The starting design is a 64-residue helical minibinder directed at a DUF3168 domain-containing protein.

Target sequence: MIETTVLDYLRDRLGVPVTMEVPEGASGTFVVLERTGAERHDHIRRMSLAVQSYAPTLLQAAQLDDAVIEAMLALPTLDQVGACKLERDYNFTDTETKKYRYQAVFAVTYYE

Starting binder sequence: NSEEKLEALFEALMSDEDLLREFAESGDFDSLKAQVRSLGDVSEESVEQFMEVLEKKLKRLAEI

This is the structural model for those sequences.
């Protein structure tokens, strides 16, 4: 699955926990991946992927988000990835839980 | 404490989209950098790190 390929790629590069769901009771600095859309055309696949950067402060979340973006823009170094474009990058702080969070949304073109 | 003020300033700036777009369009980062320095007891390293993060966010906002 392309999501798990991206997960392993980010884990290898970011030096923080990377998961596909917010761990219960999680605090500190971590990254969460969420697939938000997909299209299929037999030979070329496209996915919309949201990457969420959590941290104890908004500035720290923004710093992690920058590192995520740099890593993701280099994702096409993987043979199965043809393109990765940043489409959105915004403050996505959860005011209910006071978890500071940035979200970057990518359009990923890949082959499988 | 200066670290808390720096974090509060960043949060205030990033919460105001109209102000952010004004900075992105004007490109007047020197004025903003002076404001960051005026918080007092902020290391030059912290000022540069703050400005680097902010400038990257503003550039991406203008591109997207």
């Amino acid at each position: 699955m392309i999501e798990t390929t991206v997960l392993d790629y980010l884990r290898d590069r970011l030096g923080v926990p990377v998961t596909m769901e917010v761990p219960e009771g999680a605090s500190g600095t971590f990254v969460v991946l969420e697939r938000t859309g997909a299209e299929r055309h037999d030979h070329i696949r496209r996915m919309s992927l949201a990457v969420q950067s959590y941290a104890p402060t908004l500035l720290q979340a923004a710093q992690l988000d920058d590192a995520v973006i740099e890593a993701m823009l280099a994702l096409p170094t993987l043979d199965q990835v043809g393109a990765c474009k940043l489409e959105r990058d915004y403050n996505f702080t959860d005011t209910e839980t006071k978890k500071y969070r940035y979200q970057a949304v990518f359009a990923v073109t890949y082959y499988e | 404490n200066s670290e808390e003020k720096l974090e509060a300033l960043f949060e205030a700036l990033m919460s105001d989209e109209d102000l952010l777009r004004e900075f992105a369009e004007s490109g007047d980062f020197d004025s903003l950098k002076a404001q960051v320095r005026s918080l007092g007891d902020v290391s030059e390293e912290s000022v540069e790190q703050f400005m680097e993060v902010l400038e990257k966010k503003l550039k991406r906002l203008a591109e997207i």

All structures, and the effects of mutations inferred from them, are computed rather than measured.

The binder rests on the target through helices 1 and 4. From helix 1, E7, F10, E11 and M14 cover a patch formed by target T57, L58, L59, A62 and Y100. From helix 4, V53 lies against target L59, A62 and Q63, K56 touches target D66, and K57 forms salt bridges with target D65, D66 and D89. Binder R60 and the terminal I64 reach the target strand running from L86 to D89. Each step below mutates the best design so far, called the parent.

## Step 1: A34E and R60I

Together, A34E and R60I are predicted to leave the binder about as potent as the parent. Position 34, in helix 3, has no lasting contact with the target in either form. In helix 4, isoleucine keeps the contacts of R60 with target L86 and D89 but loses I69, while binder E7 gains a hydrogen bond to the backbone of target L59. The arginine's charge thus appears dispensable. Neither mutation is kept.

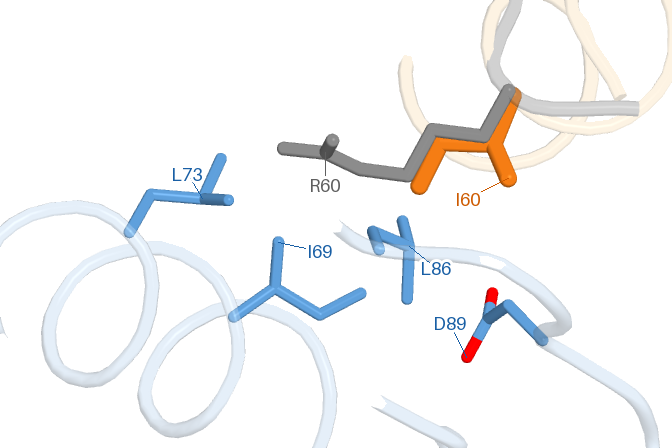
R60I beside target I69, L73, L86 and D89, with the old side chain in gray, the new one in orange and target residues in blue. The close-ups each come from a single predicted structure, whose polar contacts are dashed; some don't hold up in repeat predictions, and the text doesn't count them.

## Step 2: E7Y

In the E7Y variant, modelled recognition of the target roughly equals that of the parent. The helix 1 glutamate lies against target T57 and L59 and hydrogen bonds to T57. Tyrosine touches both without that bond, and its ring may make up the difference with nonpolar surface. The parent stands.

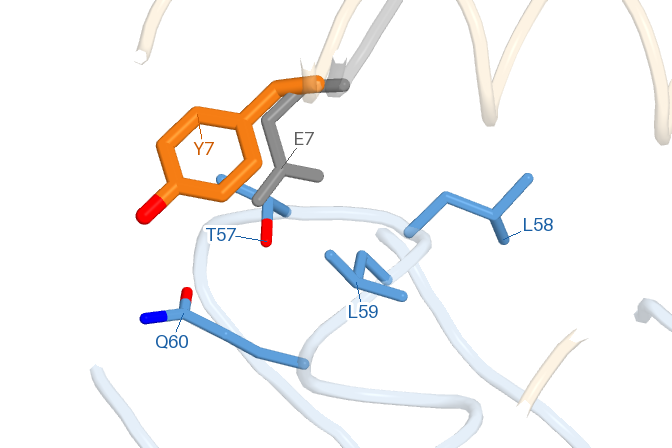
E7Y with target T57, L58, L59 and Q60.

## Step 3: R60T

Predicted affinity increases over the parent following R60T. The short threonine gives up target I69 and L86 and touches only D89. In helix 1, E7 exchanges its packing against target L59 for hydrogen bonds to the backbone of L58 and L59, while binder E11 loses target Y100. These distant changes suggest that the benefit comes from a small reseating of the binder. R60T is carried forward.

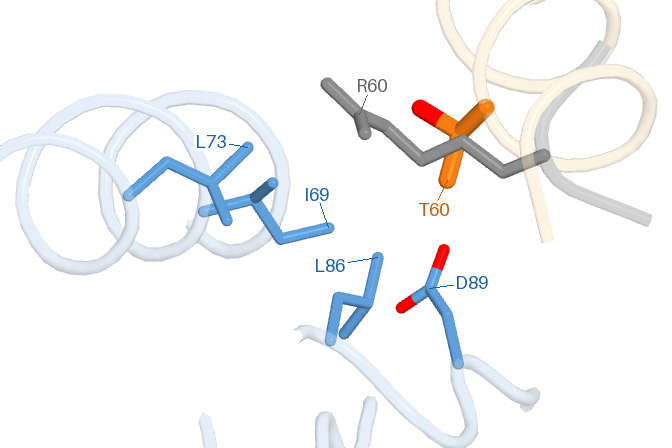
R60T with target I69, L73, L86 and D89.

## Step 4: K57L

K57L is expected to render the binder far less potent than the parent. The helix 4 lysine lies against target A62 and Y102 and pairs its charge with D65, D66 and D89. Leucine offers these clustered carboxylates no countercharge, which probably explains why the variant cannot be placed reliably on the target. K57 is retained.

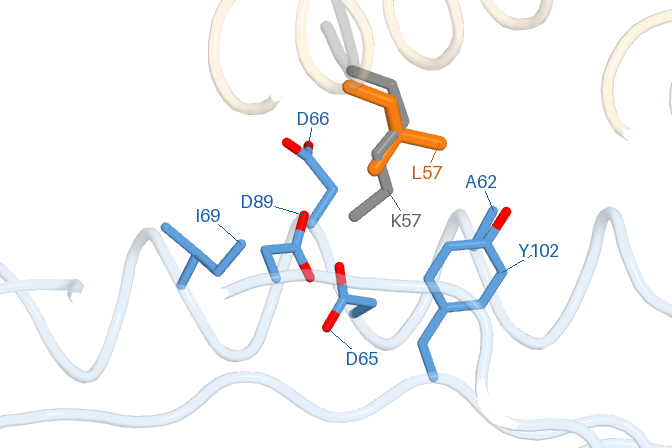
K57L with target A62, D65, D66, I69, D89 and Y102.

## Step 5: F50Q and K57T

With F50Q and K57T, both in helix 4, computed recognition is far poorer than in the parent. No dependable binding mode emerges. Binder F50 only grazes target L59, whereas K57 supplies salt bridges that a short, neutral threonine cannot form. Loss of the lysine is the likelier cause, although the effect of F50Q is not isolated. Both mutations are discarded.

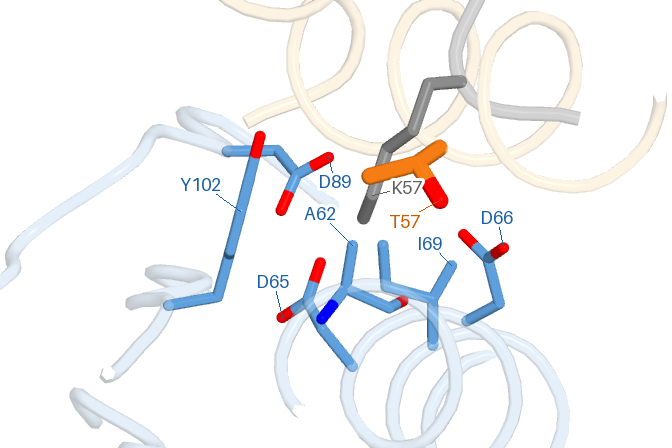
K57T, superimposed on the parent's pose, with target A62, D65, D66, I69, D89 and Y102.

## Step 6: E7D and I64L

Relative to the parent, predicted affinity rises after E7D and I64L. The shorter aspartate still touches target T57 but loses the hydrogen bonds made by E7. At the binder's C-terminus, leucine keeps target L86 and R88 and adds E87 and D89, perhaps because its shape follows the strand more closely. Binder E11 also recovers its hydrogen bond to target Y100, and binder M14 meets target L58. The gain cannot be assigned to either mutation alone, and both are carried forward.

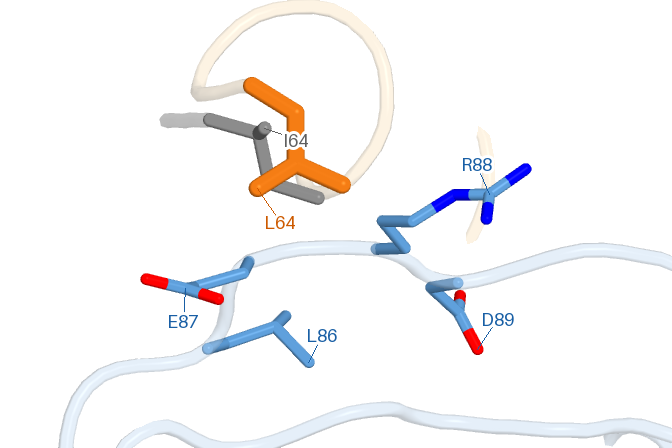
I64L with target L86, E87, R88 and D89.

## Step 7: F10M

F10M is predicted to make the binder much less potent than the parent. The phenylalanine projects from helix 1 onto the hydrophobic patch of target L58, L59 and A62, and with methionine the bound arrangement becomes uncertain. Although also nonpolar, methionine is unbranched and flexible and may pay a higher price to settle on this surface. The mutation is dropped.

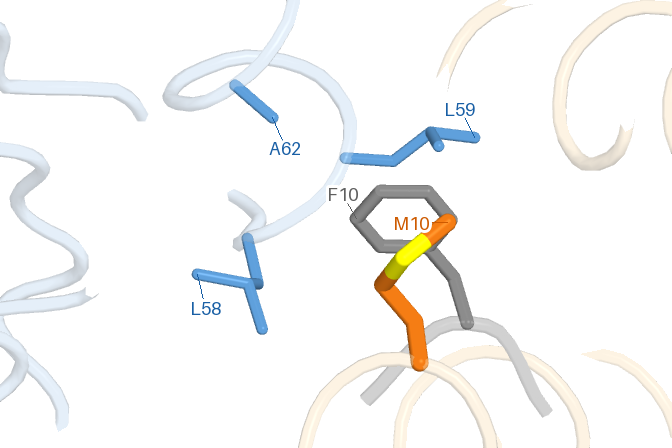
F10M with target L58, L59 and A62.

## Step 8: F50M and K57Y

In the variant carrying F50M and K57Y, modelled recognition falls far below that of the parent. The binder has no well-defined position on the target. F50M alters only a marginal contact with target L59, but K57Y puts a bulky, neutral ring where lysine paired with target D65, D66 and D89. This again suggests a need for positive charge, without excluding a contribution from F50M. Neither is kept.

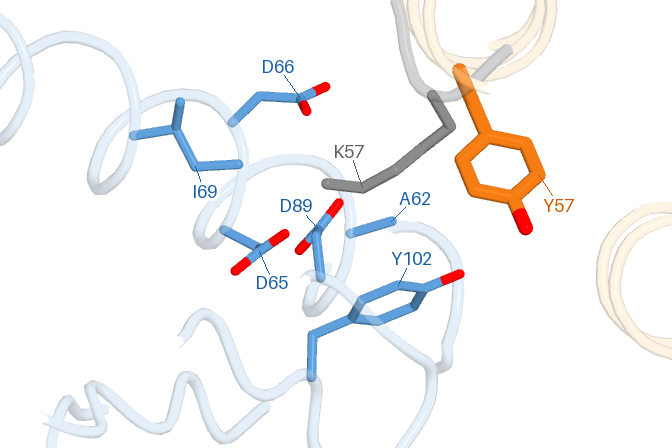
K57Y, superimposed on the parent's pose, with target A62, D65, D66, I69, D89 and Y102.

## Step 9: E11R and F50S

Computed affinity decreases sharply from the parent following E11R and F50S. In the parent, E11 of helix 1 lies against target L58 and Y100 and hydrogen bonds to the latter; the variant yields no trustworthy complex. Arginine reverses the charge and adds length, while serine removes a large nonpolar side chain that may support the binder's own fold. Either could be responsible, and both are discarded.

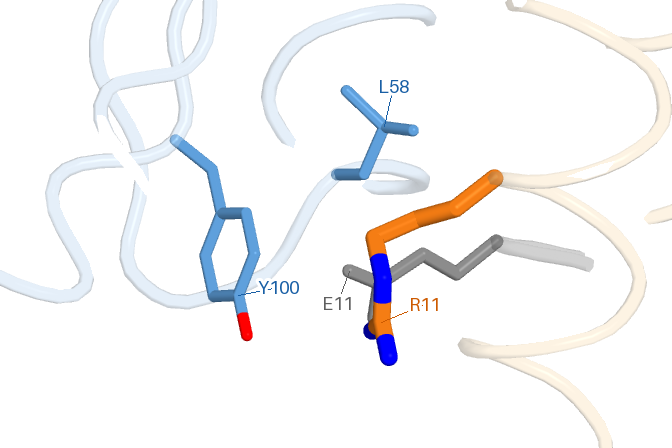
E11R with target L58 and Y100.

## Step 10: N1S

N1S is expected to leave potency close to that of the parent. Neither asparagine nor serine at the binder's N-terminus engages the target persistently, consistent with a neutral exchange of small polar residues. The parent is unchanged.

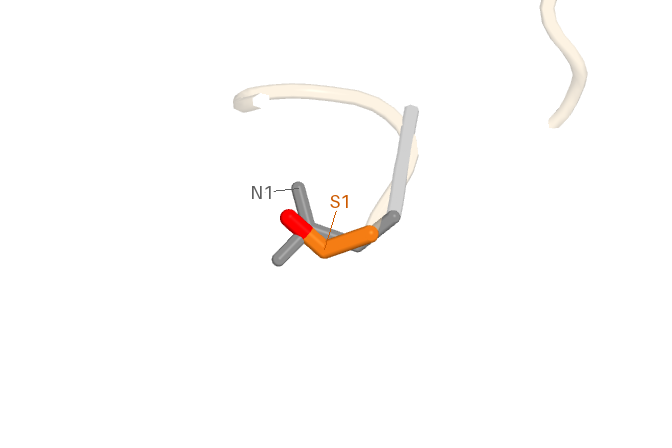
N1S, with no target residue near enough to be shown.

## Step 11: E3D and L58V

In the variant with binder mutations E3D and L58V, predicted recognition improves over the parent. Position 3 is in helix 1, and binder position 58, distinct from target L58, is in helix 4. Each mutation shortens a side chain while preserving its character. Neither site holds a stable contact with the target before or after, so the contacts do not explain the gain. Both are carried forward.

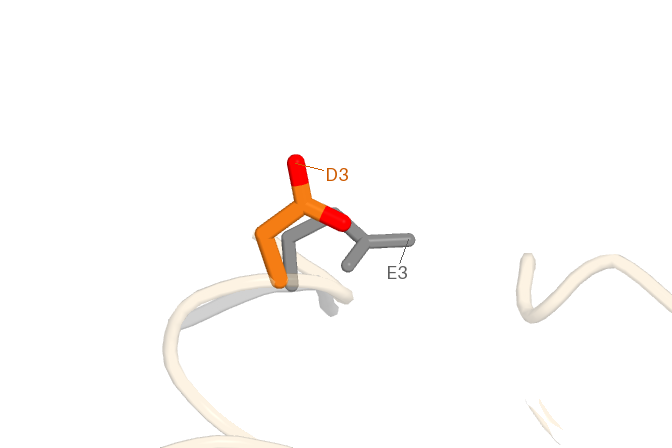
E3D, with no target residue close enough to appear.

## Step 12: S43T

Modelled affinity stays near the parent's level following S43T. The mutation adds a methyl group at a binder loop position that makes no sustained contact with the target in either form. It is not kept.

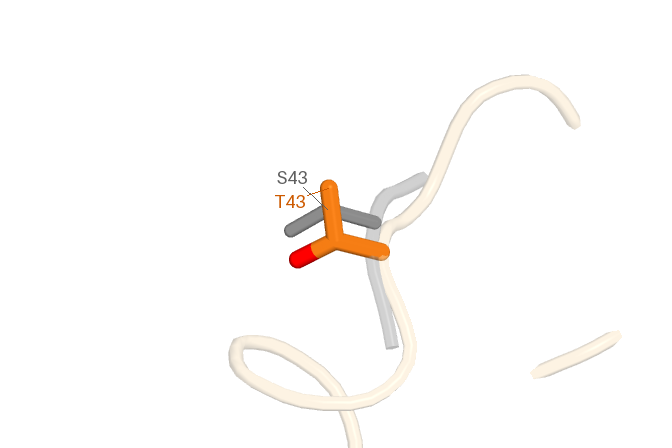
S43T, with no target residue within drawing distance.

## Step 13: F10L

F10L is predicted to render the binder more potent than the parent. Leucine keeps target L58 and L59 but no longer reaches A62. The helix 1 contacts shift toward the N-terminus: binder D3 meets target T57, binder D7 touches target L58 and hydrogen bonds to its backbone, and binder E11 releases target L58 and Y100. A compact, branched side chain may let this end of the helix settle closer while offering a firmer shape than methionine. F10L is carried forward.

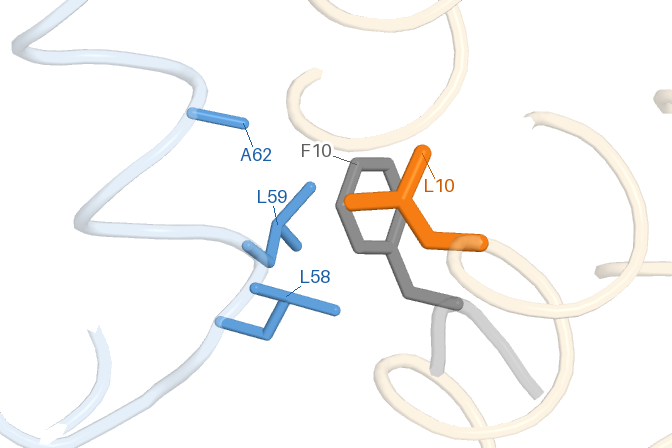
F10L with target L58, L59 and A62.

## Step 14: L64R

In the L64R variant, computed recognition is far weaker than in the parent. The terminal leucine lies along target L86, E87 and R88, whereas the variant has no reliable bound position. Arginine may forfeit nonpolar packing that both leucine and isoleucine provide, and its charge could be repelled by target R88. L64 is retained.

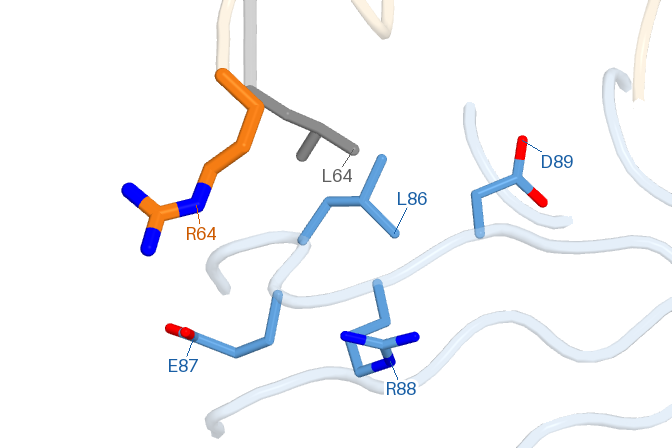
L64R with target L86, E87, R88 and D89.

## Step 15: K56N

With the parent as reference, predicted affinity drops steeply after K56N. The helix 4 lysine rests against target D66, and its replacement leaves the binding mode unresolved. Although K56 forms no salt bridge in the parent, its reach and charge plausibly suit this acidic surface better than a short, neutral amide does. The mutation is dropped.

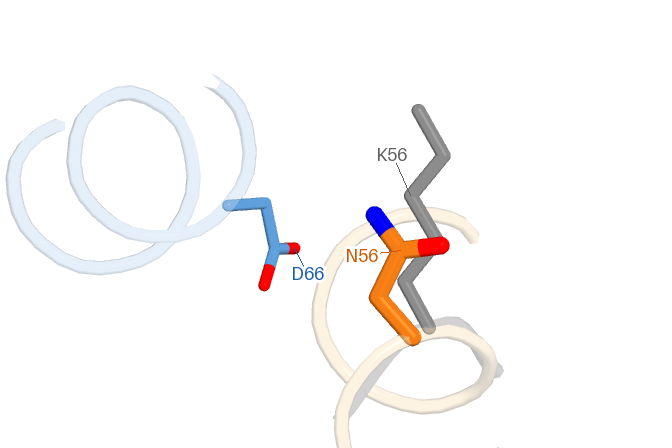
K56N, superimposed on the parent's pose, with target D66.

## Step 16: T60W

T60W is expected to leave the binder about as potent as the parent. Tryptophan trades the contact with target D89 for a hydrogen bond to D66 and packing against I69, E70, L73 and L86. Binder K56 also gains a salt bridge with target E70. The contacts do not reveal why this wider footprint brings no clear benefit. T60 is retained.

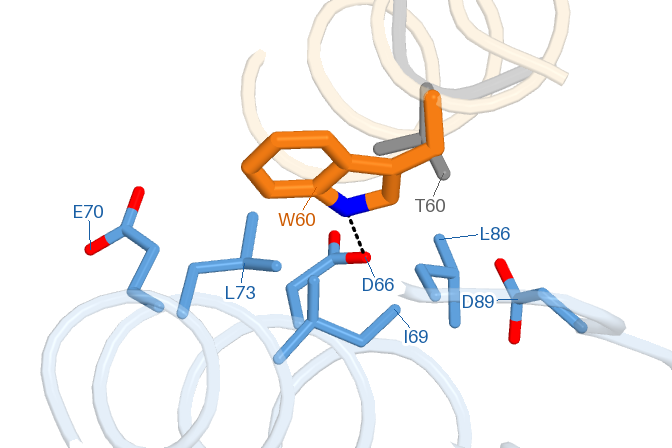
T60W with target D66, I69, E70, L73, L86 and D89.

## Final design and target preferences

The best design is the one from step 13, which carries E3D, E7D, F10L, L58V, R60T and I64L. It is predicted to bind far better than the starting design, through a well-defined interface.

Final binder sequence: NSDEKLDALLEALMSDEDLLREFAESGDFDSLKAQVRSLGDVSEESVEQFMEVLEKKVKTLAEL

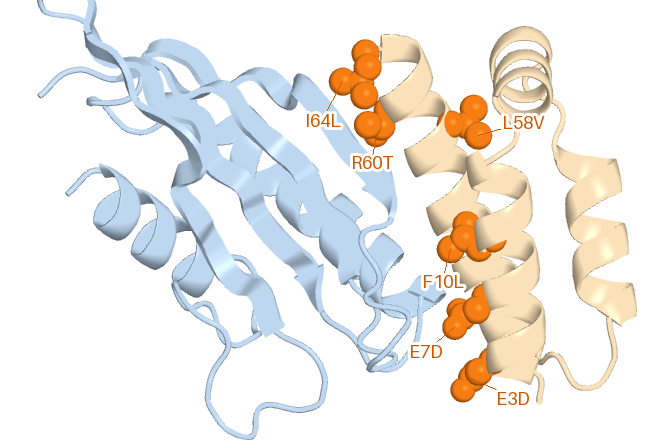
The final complex, with the target in pale blue, the binder in pale orange and side chains that differ from the start as orange spheres.

The predictions favor a positively charged center flanked by nonpolar contacts. At the center, binder K57 pairs with target D65, D66 and D89, and binder K56 lies against D66. On one flank, target L58 and L59 suit leucine at binder position 10 better than phenylalanine. Binder D3 and D7 sit by target T57, with D7 hydrogen bonding to the adjacent backbone, although neither aspartate is tested alone. Binder Q49, F50 and V53 also cover target L59, and Q49 hydrogen bonds to target Q63. On the other flank, the target strand from L86 to R88 favors an aliphatic residue such as leucine at binder position 64.

Binder position 60 is more tolerant: threonine is preferred to arginine, and tryptophan does about as well as threonine. The predictions argue against uncharged replacements for K57, asparagine at 56, methionine at 10, arginine at 64, and the combination of E11R with F50S.